# Substitutions in a minibinder against a metal-sensitive transcriptional regulator

The target is a metal-sensitive transcriptional regulator from Actinomycetes, or possibly one domain of it: MVGDGSVSNRLRRAAGQLGGVLAMYEAGRRPAEILDQIAAVRGALDAVALAILDEHAATCDRQALDEETRRAVTDLTSTVRRYVHAR

The starting design is a minibinder of 93 residues: EEEEEEEEERRISLRRNVLYLFGAAFIYALDPDSFEEAVEIGKKIDEAIENAKSPEEAASALLKLLRGVKNPKPERRKVANELIERLRAFLAA

A model of the two together, with the target as the first chain:
Amino acid sequence: MVGDGSVSNRLRRAAGQLGGVLAMYEAGRRPAEILDQIAAVRGALDAVALAILDEHAATCDRQALDEETRRAVTDLTSTVRRYVHAR
Amino acid sequence: EEEEEEEEERRISLRRNVLYLFGAAFIYALDPDSFEEAVEIGKKIDEAIENAKSPEEAASALLKLLRGVKNPKPERRKVANELIERLRAFLAA
């Protein structure tokens, strides 16, 4: 089973957060406050991207015929996750 | 005979799915400067995988494509190179 409303709900939440950032900007809020909220939106979107990649990886893992393929999929997702956490 | 053909089709399908996963991960890590650039790279990835006549041809075409994507920032280059190396290792298995 792949996909449900979880990715969609997370995207909807991130869109609401971005809308709030726009309102803060139009209200003339301090730049530091706006940048903090932008960072929060970016983090939410990274979590969604990782969830989408994990869903695809799960499909590949279920189809895997050997351990080398499963390791390649695991290594791939670990690599991307490390990149997201370091940036 | 029938089981061997079904197993080969599953192997081909799995290999293509793993290649699509590498492509998606690469685009995300590359973090293209624009939506249009990301879409163009994605179209090339899809074309490389779907137009190939064999899993080996698809893998080779994808590897060549990813190595040819130019000028990532240093931090993106490191991750992009790691993904390319893992793709090569997967294909050698």

The site is mostly helical. Target residues Ala49, Leu53, Ala57, Val73, Leu76, Val80 and Val84 offer a nonpolar surface, accompanied by polar and charged residues such as Asp46, His56, Gln63, Asp75 and Arg82. The binder meets this surface mainly with helices 1 and 4. All structures here are models, and the changes in binding are estimated from them without any experimental test.

Each round is compared with the parent sequence, meaning the best design up to that point. Substitutions always refer to the binder.

What does F90S do near the end of helix 4?

Predicted affinity is lower, and the starting design remains the parent sequence. Binder Phe90 rests against target Thr69, whereas the serine variant cannot be placed reliably on the target. A small polar side chain probably cannot supply the packing surface of the aromatic ring.

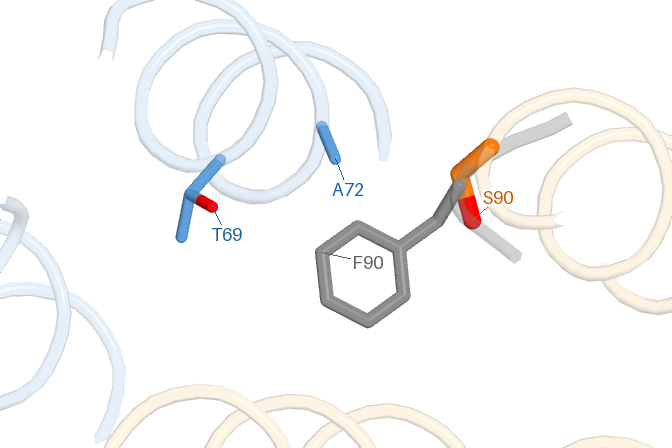
F90S is shown near target Thr69 and Ala72, with the old side chain in gray, the new one in orange and target residues in blue. Throughout, dashed lines are the polar contacts of just the one model drawn; the text counts only contacts that most of the models share.

How does L14A, in helix 1, compare with the parent sequence?

Its predicted affinity is higher, so L14A is carried forward. Binder Leu14 touches target Cys60, Gln63, Ala64 and Thr69, while alanine reaches only Gln63. A backbone hydrogen bond from binder Leu21 to target His56 also disappears. These losses do not explain the gain, though leucine may be a little bulky for this spot.

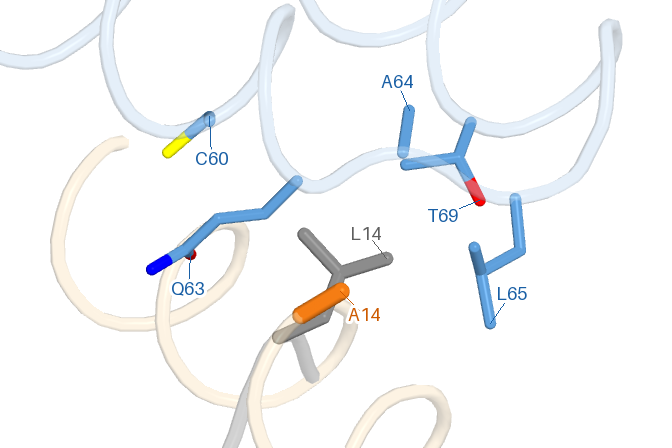
L14A is shown with target Cys60, Gln63, Ala64, Leu65 and Thr69.

What happens when Y28F removes a hydroxyl group farther along helix 1?

Predicted affinity is about the same, and the parent sequence keeps its tyrosine. Binder Tyr28 hydrogen-bonds to target Asp46 and lies against Ala49, Val80 and Val84. Phenylalanine gives up the hydrogen bond but retains that nonpolar packing, which suggests that the ring matters more than the hydroxyl.

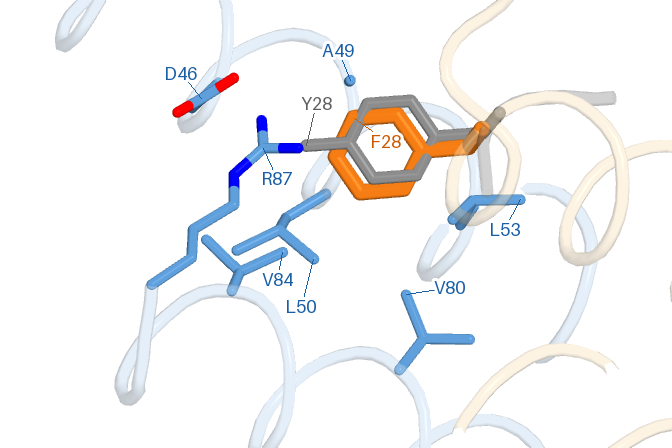
Y28F is shown among target residues including Asp46, Ala49, Val80 and Val84.

What comes of Y28G/E75W, with a substitution in each of helices 1 and 4?

The pair has far lower predicted affinity and is dropped. Glycine has no side chain to replace the Tyr28 ring against target Ala49, Val80 and Val84, while binder Glu75 only grazes target Tyr83 in the parent sequence. Losing the ring is a plausible cause, but the variant has no dependable modeled position, and the bulky new tryptophan could also contribute.

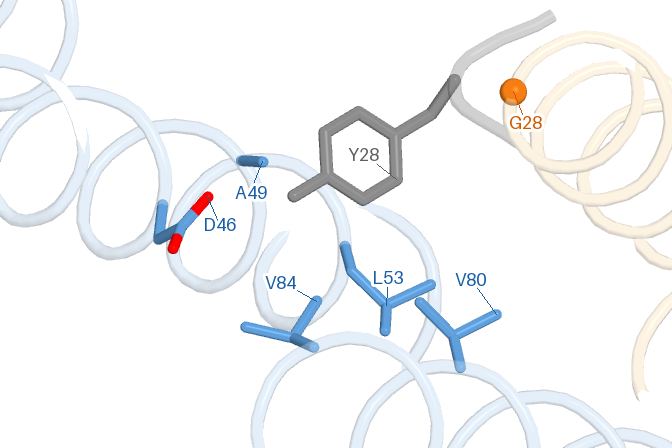
Y28G is shown with target Asp46, Ala49, Leu53, Val80 and Val84.

How does the binder respond to L83Q/A93L, in helix 4 and the terminal loop?

Predicted affinity is lower, and neither substitution is kept. In the parent sequence, binder Leu83 sits against target Leu76, Thr79 and Val80, and binder Ala93 touches target Glu68. The variant's placement is too uncertain to read new contacts. A polar amide may be unwelcome on the largely nonpolar patch, although this round cannot separate its effect from that of the terminal leucine.

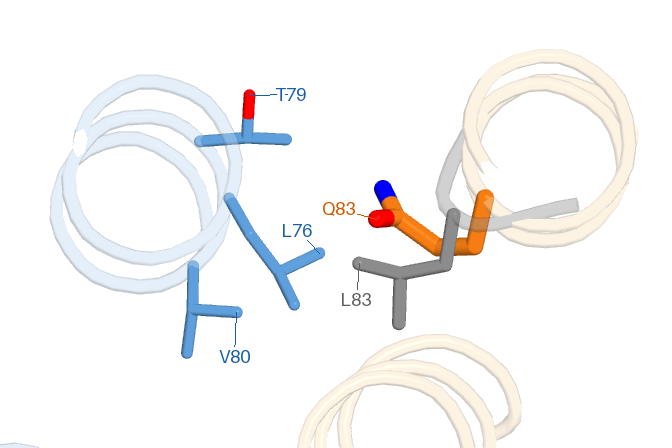
L83Q is shown with target Leu76, Thr79 and Val80.

What is the effect of F22E in helix 1?

This round gives lower predicted affinity, so Phe22 stays. Both phenylalanine and glutamate touch target Leu76, but their chemistry differs. A carboxylate beside leucine is likely to lose some hydration without gaining a polar partner, whereas an aromatic ring suits such a neighbor.

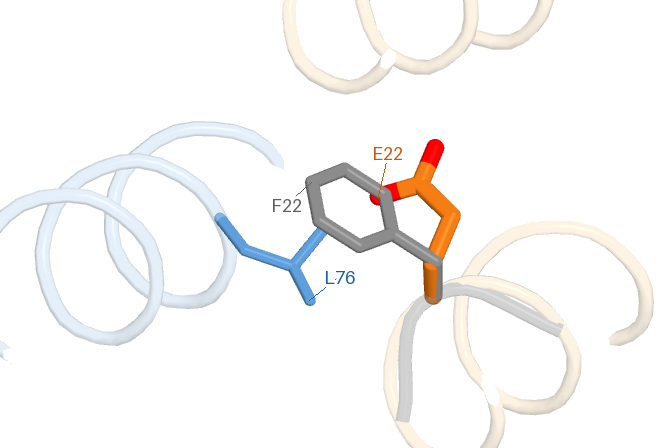
F22E is shown beside target Leu76.

What about Y28N/E82R, which pairs an amide in helix 1 with a charge reversal in helix 4?

Predicted affinity is far lower, and the parent sequence stands. Asparagine is smaller and more polar than the Tyr28 that covers target Ala49, Val80 and Val84. Binder Glu82 touches target Thr79 and forms a salt bridge with target Arg82, so an arginine here could turn attraction into repulsion. Either substitution or both may be responsible, and no reliable arrangement of the complex emerges.

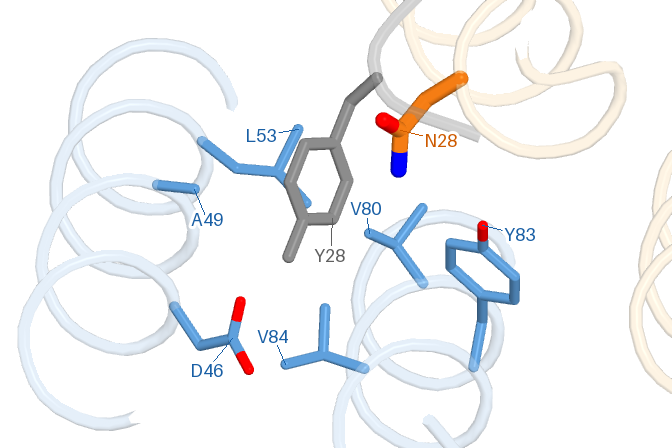
Y28N is shown with target Asp46, Ala49, Leu53, Val80, Tyr83 and Val84.

How does R10I, early in helix 1, fare?

It leaves predicted affinity essentially unchanged and is not adopted. Neither arginine nor isoleucine makes a consistent contact with the target, which probably explains why such a large change in chemistry has so little effect.

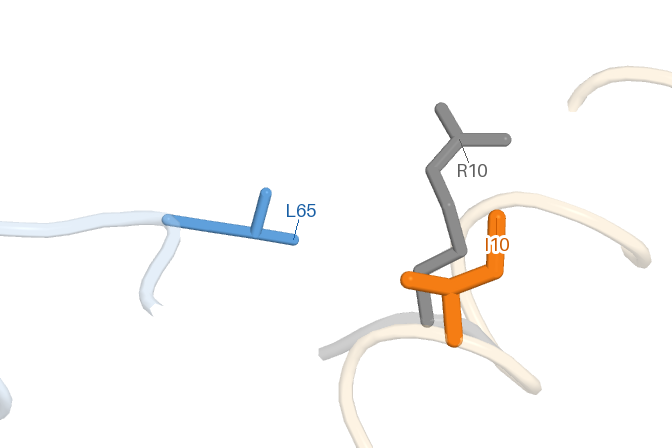
R10I is shown with target Leu65.

What follows from L83I, which moves a side-chain branch in helix 4?

Predicted affinity is higher, and L83I joins L14A in the parent sequence. Leucine touches target Leu76, Thr79 and Val80, while isoleucine keeps only Leu76. Next door, binder Glu82 gains a hydrogen bond to target Thr79. The new shape may let this stretch of helix settle more comfortably while remaining nonpolar against target Leu76.

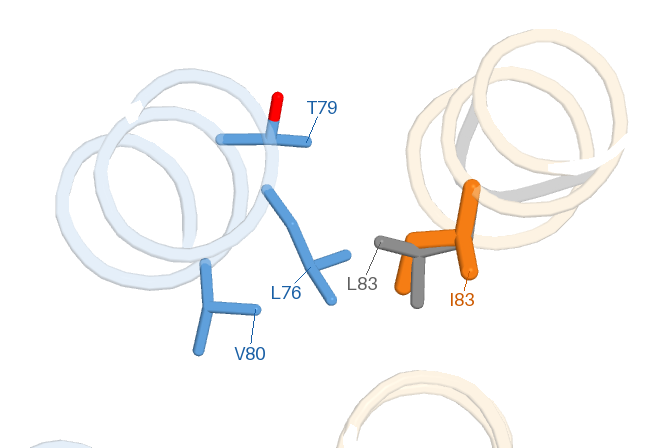
L83I is shown with target Leu76, Thr79 and Val80.

What does N17D/F22Y do in helix 1?

Together they give lower predicted affinity and are discarded. Aspartate preserves the backbone hydrogen bond that binder Asn17 makes with target His56, but loses the hydrogen bond to target Gln63. Binder Tyr22 still meets target Leu76, and the bond between binder Glu82 and target Thr79 is gone. The missing hydrogen bonds, the new charge or the added hydroxyl could each carry a cost, and the round does not distinguish them.

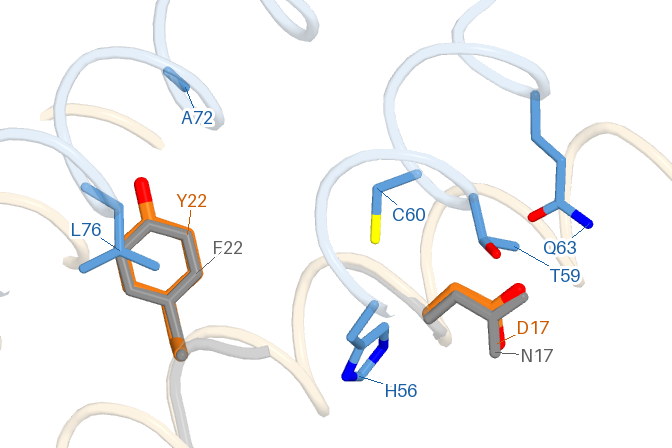
N17D/F22Y is shown with target His56, Thr59, Cys60, Gln63, Ala72 and Leu76.

What happens when R86Q takes a positive charge out of helix 4?

There is little change in predicted affinity, and the substitution is not kept. Binder Arg86 forms a salt bridge with target Asp75 and a hydrogen bond to target Thr79, but sits near the like charge of target Arg82. Glutamine still leans on Asp75 and bonds to Thr79, and it adds a hydrogen bond to the backbone of target Leu76. Elsewhere, binder Arg76 loses contact with target Tyr83. The new bond and reduced repulsion may roughly offset the loss of that contact and the salt bridge.

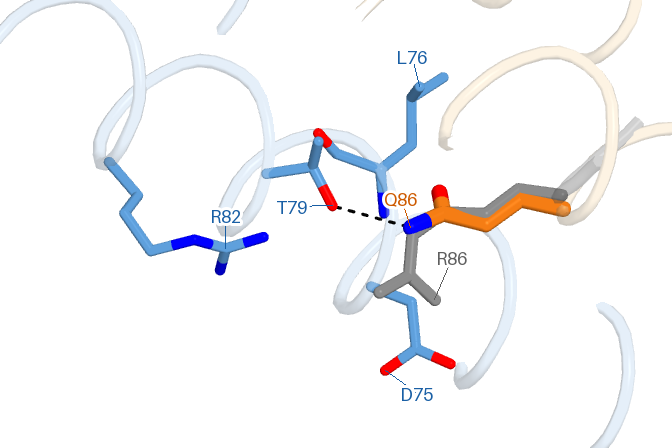
R86Q is shown with target Asp75, Leu76, Thr79 and Arg82.

Where does V79L/R86I, also in helix 4, leave the design?

The pair has higher predicted affinity, and both substitutions enter the parent sequence. Binder Val79 touches only target Tyr83, while the longer leucine also reaches target Thr79 and Val80. Binder Ile86 stays against target Asp75 without arginine's salt bridge, hydrogen bond or repulsion from target Arg82. Binder Ala25 gains contact with target Leu53, and binder Glu82 loses its hydrogen bond to target Thr79. Broader nonpolar packing plausibly outweighs the polar losses, though neither substitution can be credited alone.

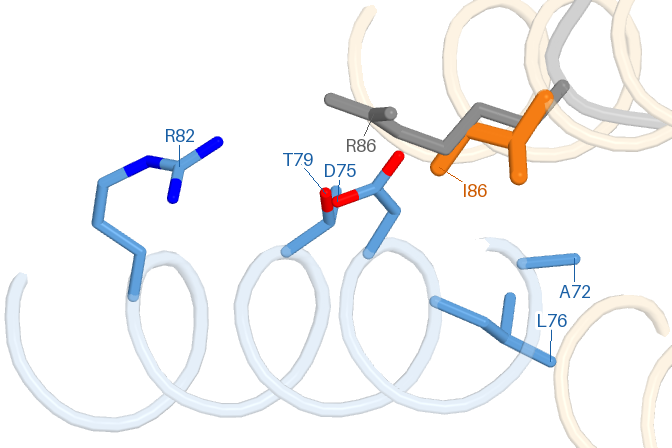
R86I is shown with target Ala72, Asp75, Leu76, Thr79 and Arg82.

What does A93S do at the binder's C terminus?

Predicted affinity holds about level, so alanine remains. Both side chains touch target Glu68, and the serine hydroxyl adds no hydrogen bond to the target. The chain end appears to accept either small residue.

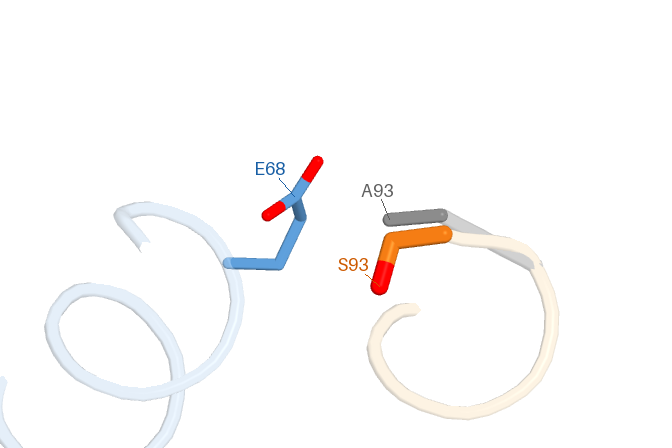
A93S is shown beside target Glu68.

And what is the result of L79A/A93S, in helix 4 and the terminal loop?

Predicted affinity is lower, and the pair is set aside. Binder Ala79 retains target Tyr83 but no longer reaches Thr79 or Val80, while binder Ser93 still touches target Glu68. Binder Val18, Ala25 and Tyr28 lose contact with target Val73, Leu53 and Tyr83, respectively, although binder Asp31 gains a salt bridge to target Arg87. Because A93S alone changes little, the shortened side chain at binder position 79 is the likely cause.

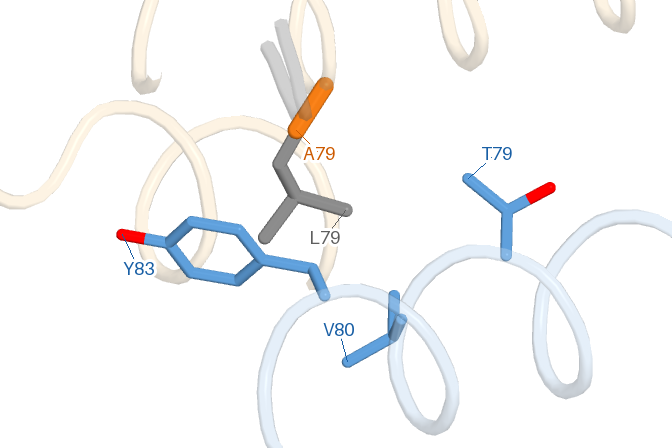
L79A is shown with target Thr79, Val80 and Tyr83.

How does A25V/A93N, in helix 1 and the terminal loop, turn out?

It comes out lower in predicted affinity, leaving the parent sequence as it is. Binder Val25 adds target Val80 to alanine's contacts with Leu53 and Leu76, and binder Asn93 remains against target Glu68. However, binder Leu79 loses target Val80, binder Val18 shifts from target Val73 to Thr69, and binder Asn17 loses its backbone hydrogen bond with target His56. New contacts from binder Arg15 to target Asp66 and binder Ile86 to target Leu76 apparently do not compensate. Valine may crowd the interface, but asparagine cannot be excluded as a cause.

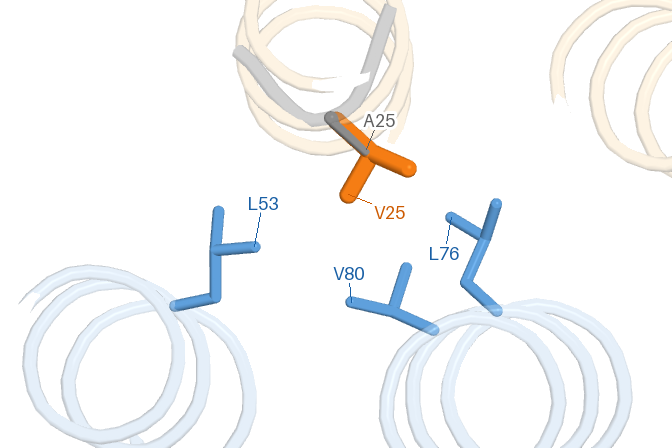
A25V is shown with target Leu53, Leu76 and Val80.

What does L21I/F90W bring to helices 1 and 4?

Predicted affinity is lower, and neither substitution is carried forward. Binder Leu21 spans target Leu53, His56, Ala57, Cys60, Val73 and Leu76, of which isoleucine keeps only His56, Ala57 and Leu76. Binder Trp90 retains phenylalanine's packing against target Thr69 and Ala72 and adds a hydrogen bond to Thr69, but leaves Glu68. Binder Asn17 loses its hydrogen bonds with target His56 and Gln63, binder Ala14 moves from target Gln63 to Leu65, and binder Arg15 gains polar contacts with target Asp66 and Thr69. This suggests a less favorable seating of helix 1, to which either substitution could contribute.

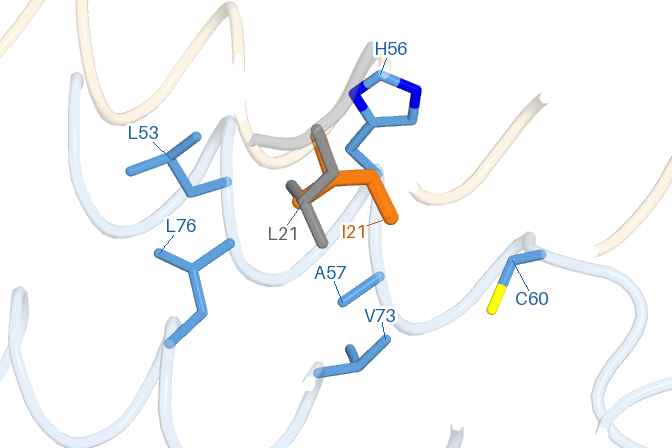
L21I is shown with target Leu53, His56, Ala57, Cys60, Val73 and Leu76.

The best design overall carries L14A/V79L/L83I/R86I, and its predicted affinity is far higher than that of the starting design, with a confidently modeled interface. Its sequence is: EEEEEEEEERRISARRNVLYLFGAAFIYALDPDSFEEAVEIGKKIDEAIENAKSPEEAASALLKLLRGVKNPKPERRKLANEIIEILRAFLAA

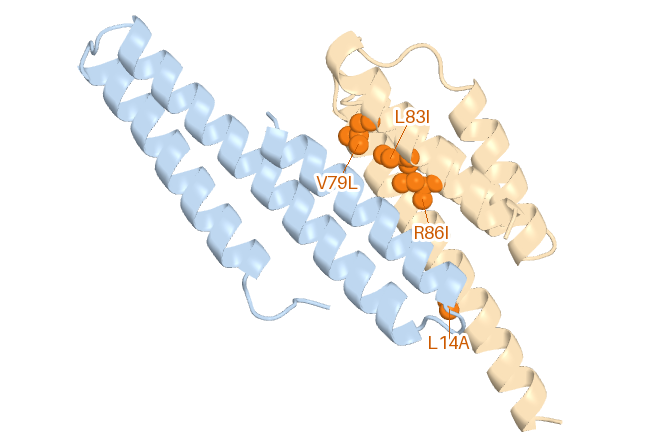
The whole final complex is shown with the target in pale blue, the binder in pale orange and the side chains that differ from the start as orange spheres.

What does this target want from a binder?

The predictions favor nonpolar side chains fitted to the surface around target Leu53, Val73, Leu76 and Val80. On binder helix 1, Val18, Leu21, Phe22 and Ala25 provide that packing, along with an aromatic ring at position 28, where tyrosine and phenylalanine do about equally well. Alanine is favored over leucine at binder position 14, and Asn17 supplies hydrogen bonds to target His56 and Gln63. On binder helix 4, the favored set is Leu79, Ile83, Ile86 and Phe90. Binder position 10 accepts arginine or isoleucine, and position 93 accepts alanine or serine.

Within the binder, the predictions disfavor glutamate at position 22, serine at 90 and, most likely, alanine at 79. Paired substitutions give more tentative reasons to avoid removing the ring at 28, making 83 polar, reversing the charge at 82, charging 17, enlarging 25 or 90, or rebranching 21. Overall, shape and chemical match appear to guide predicted affinity better than the mere addition of contacts.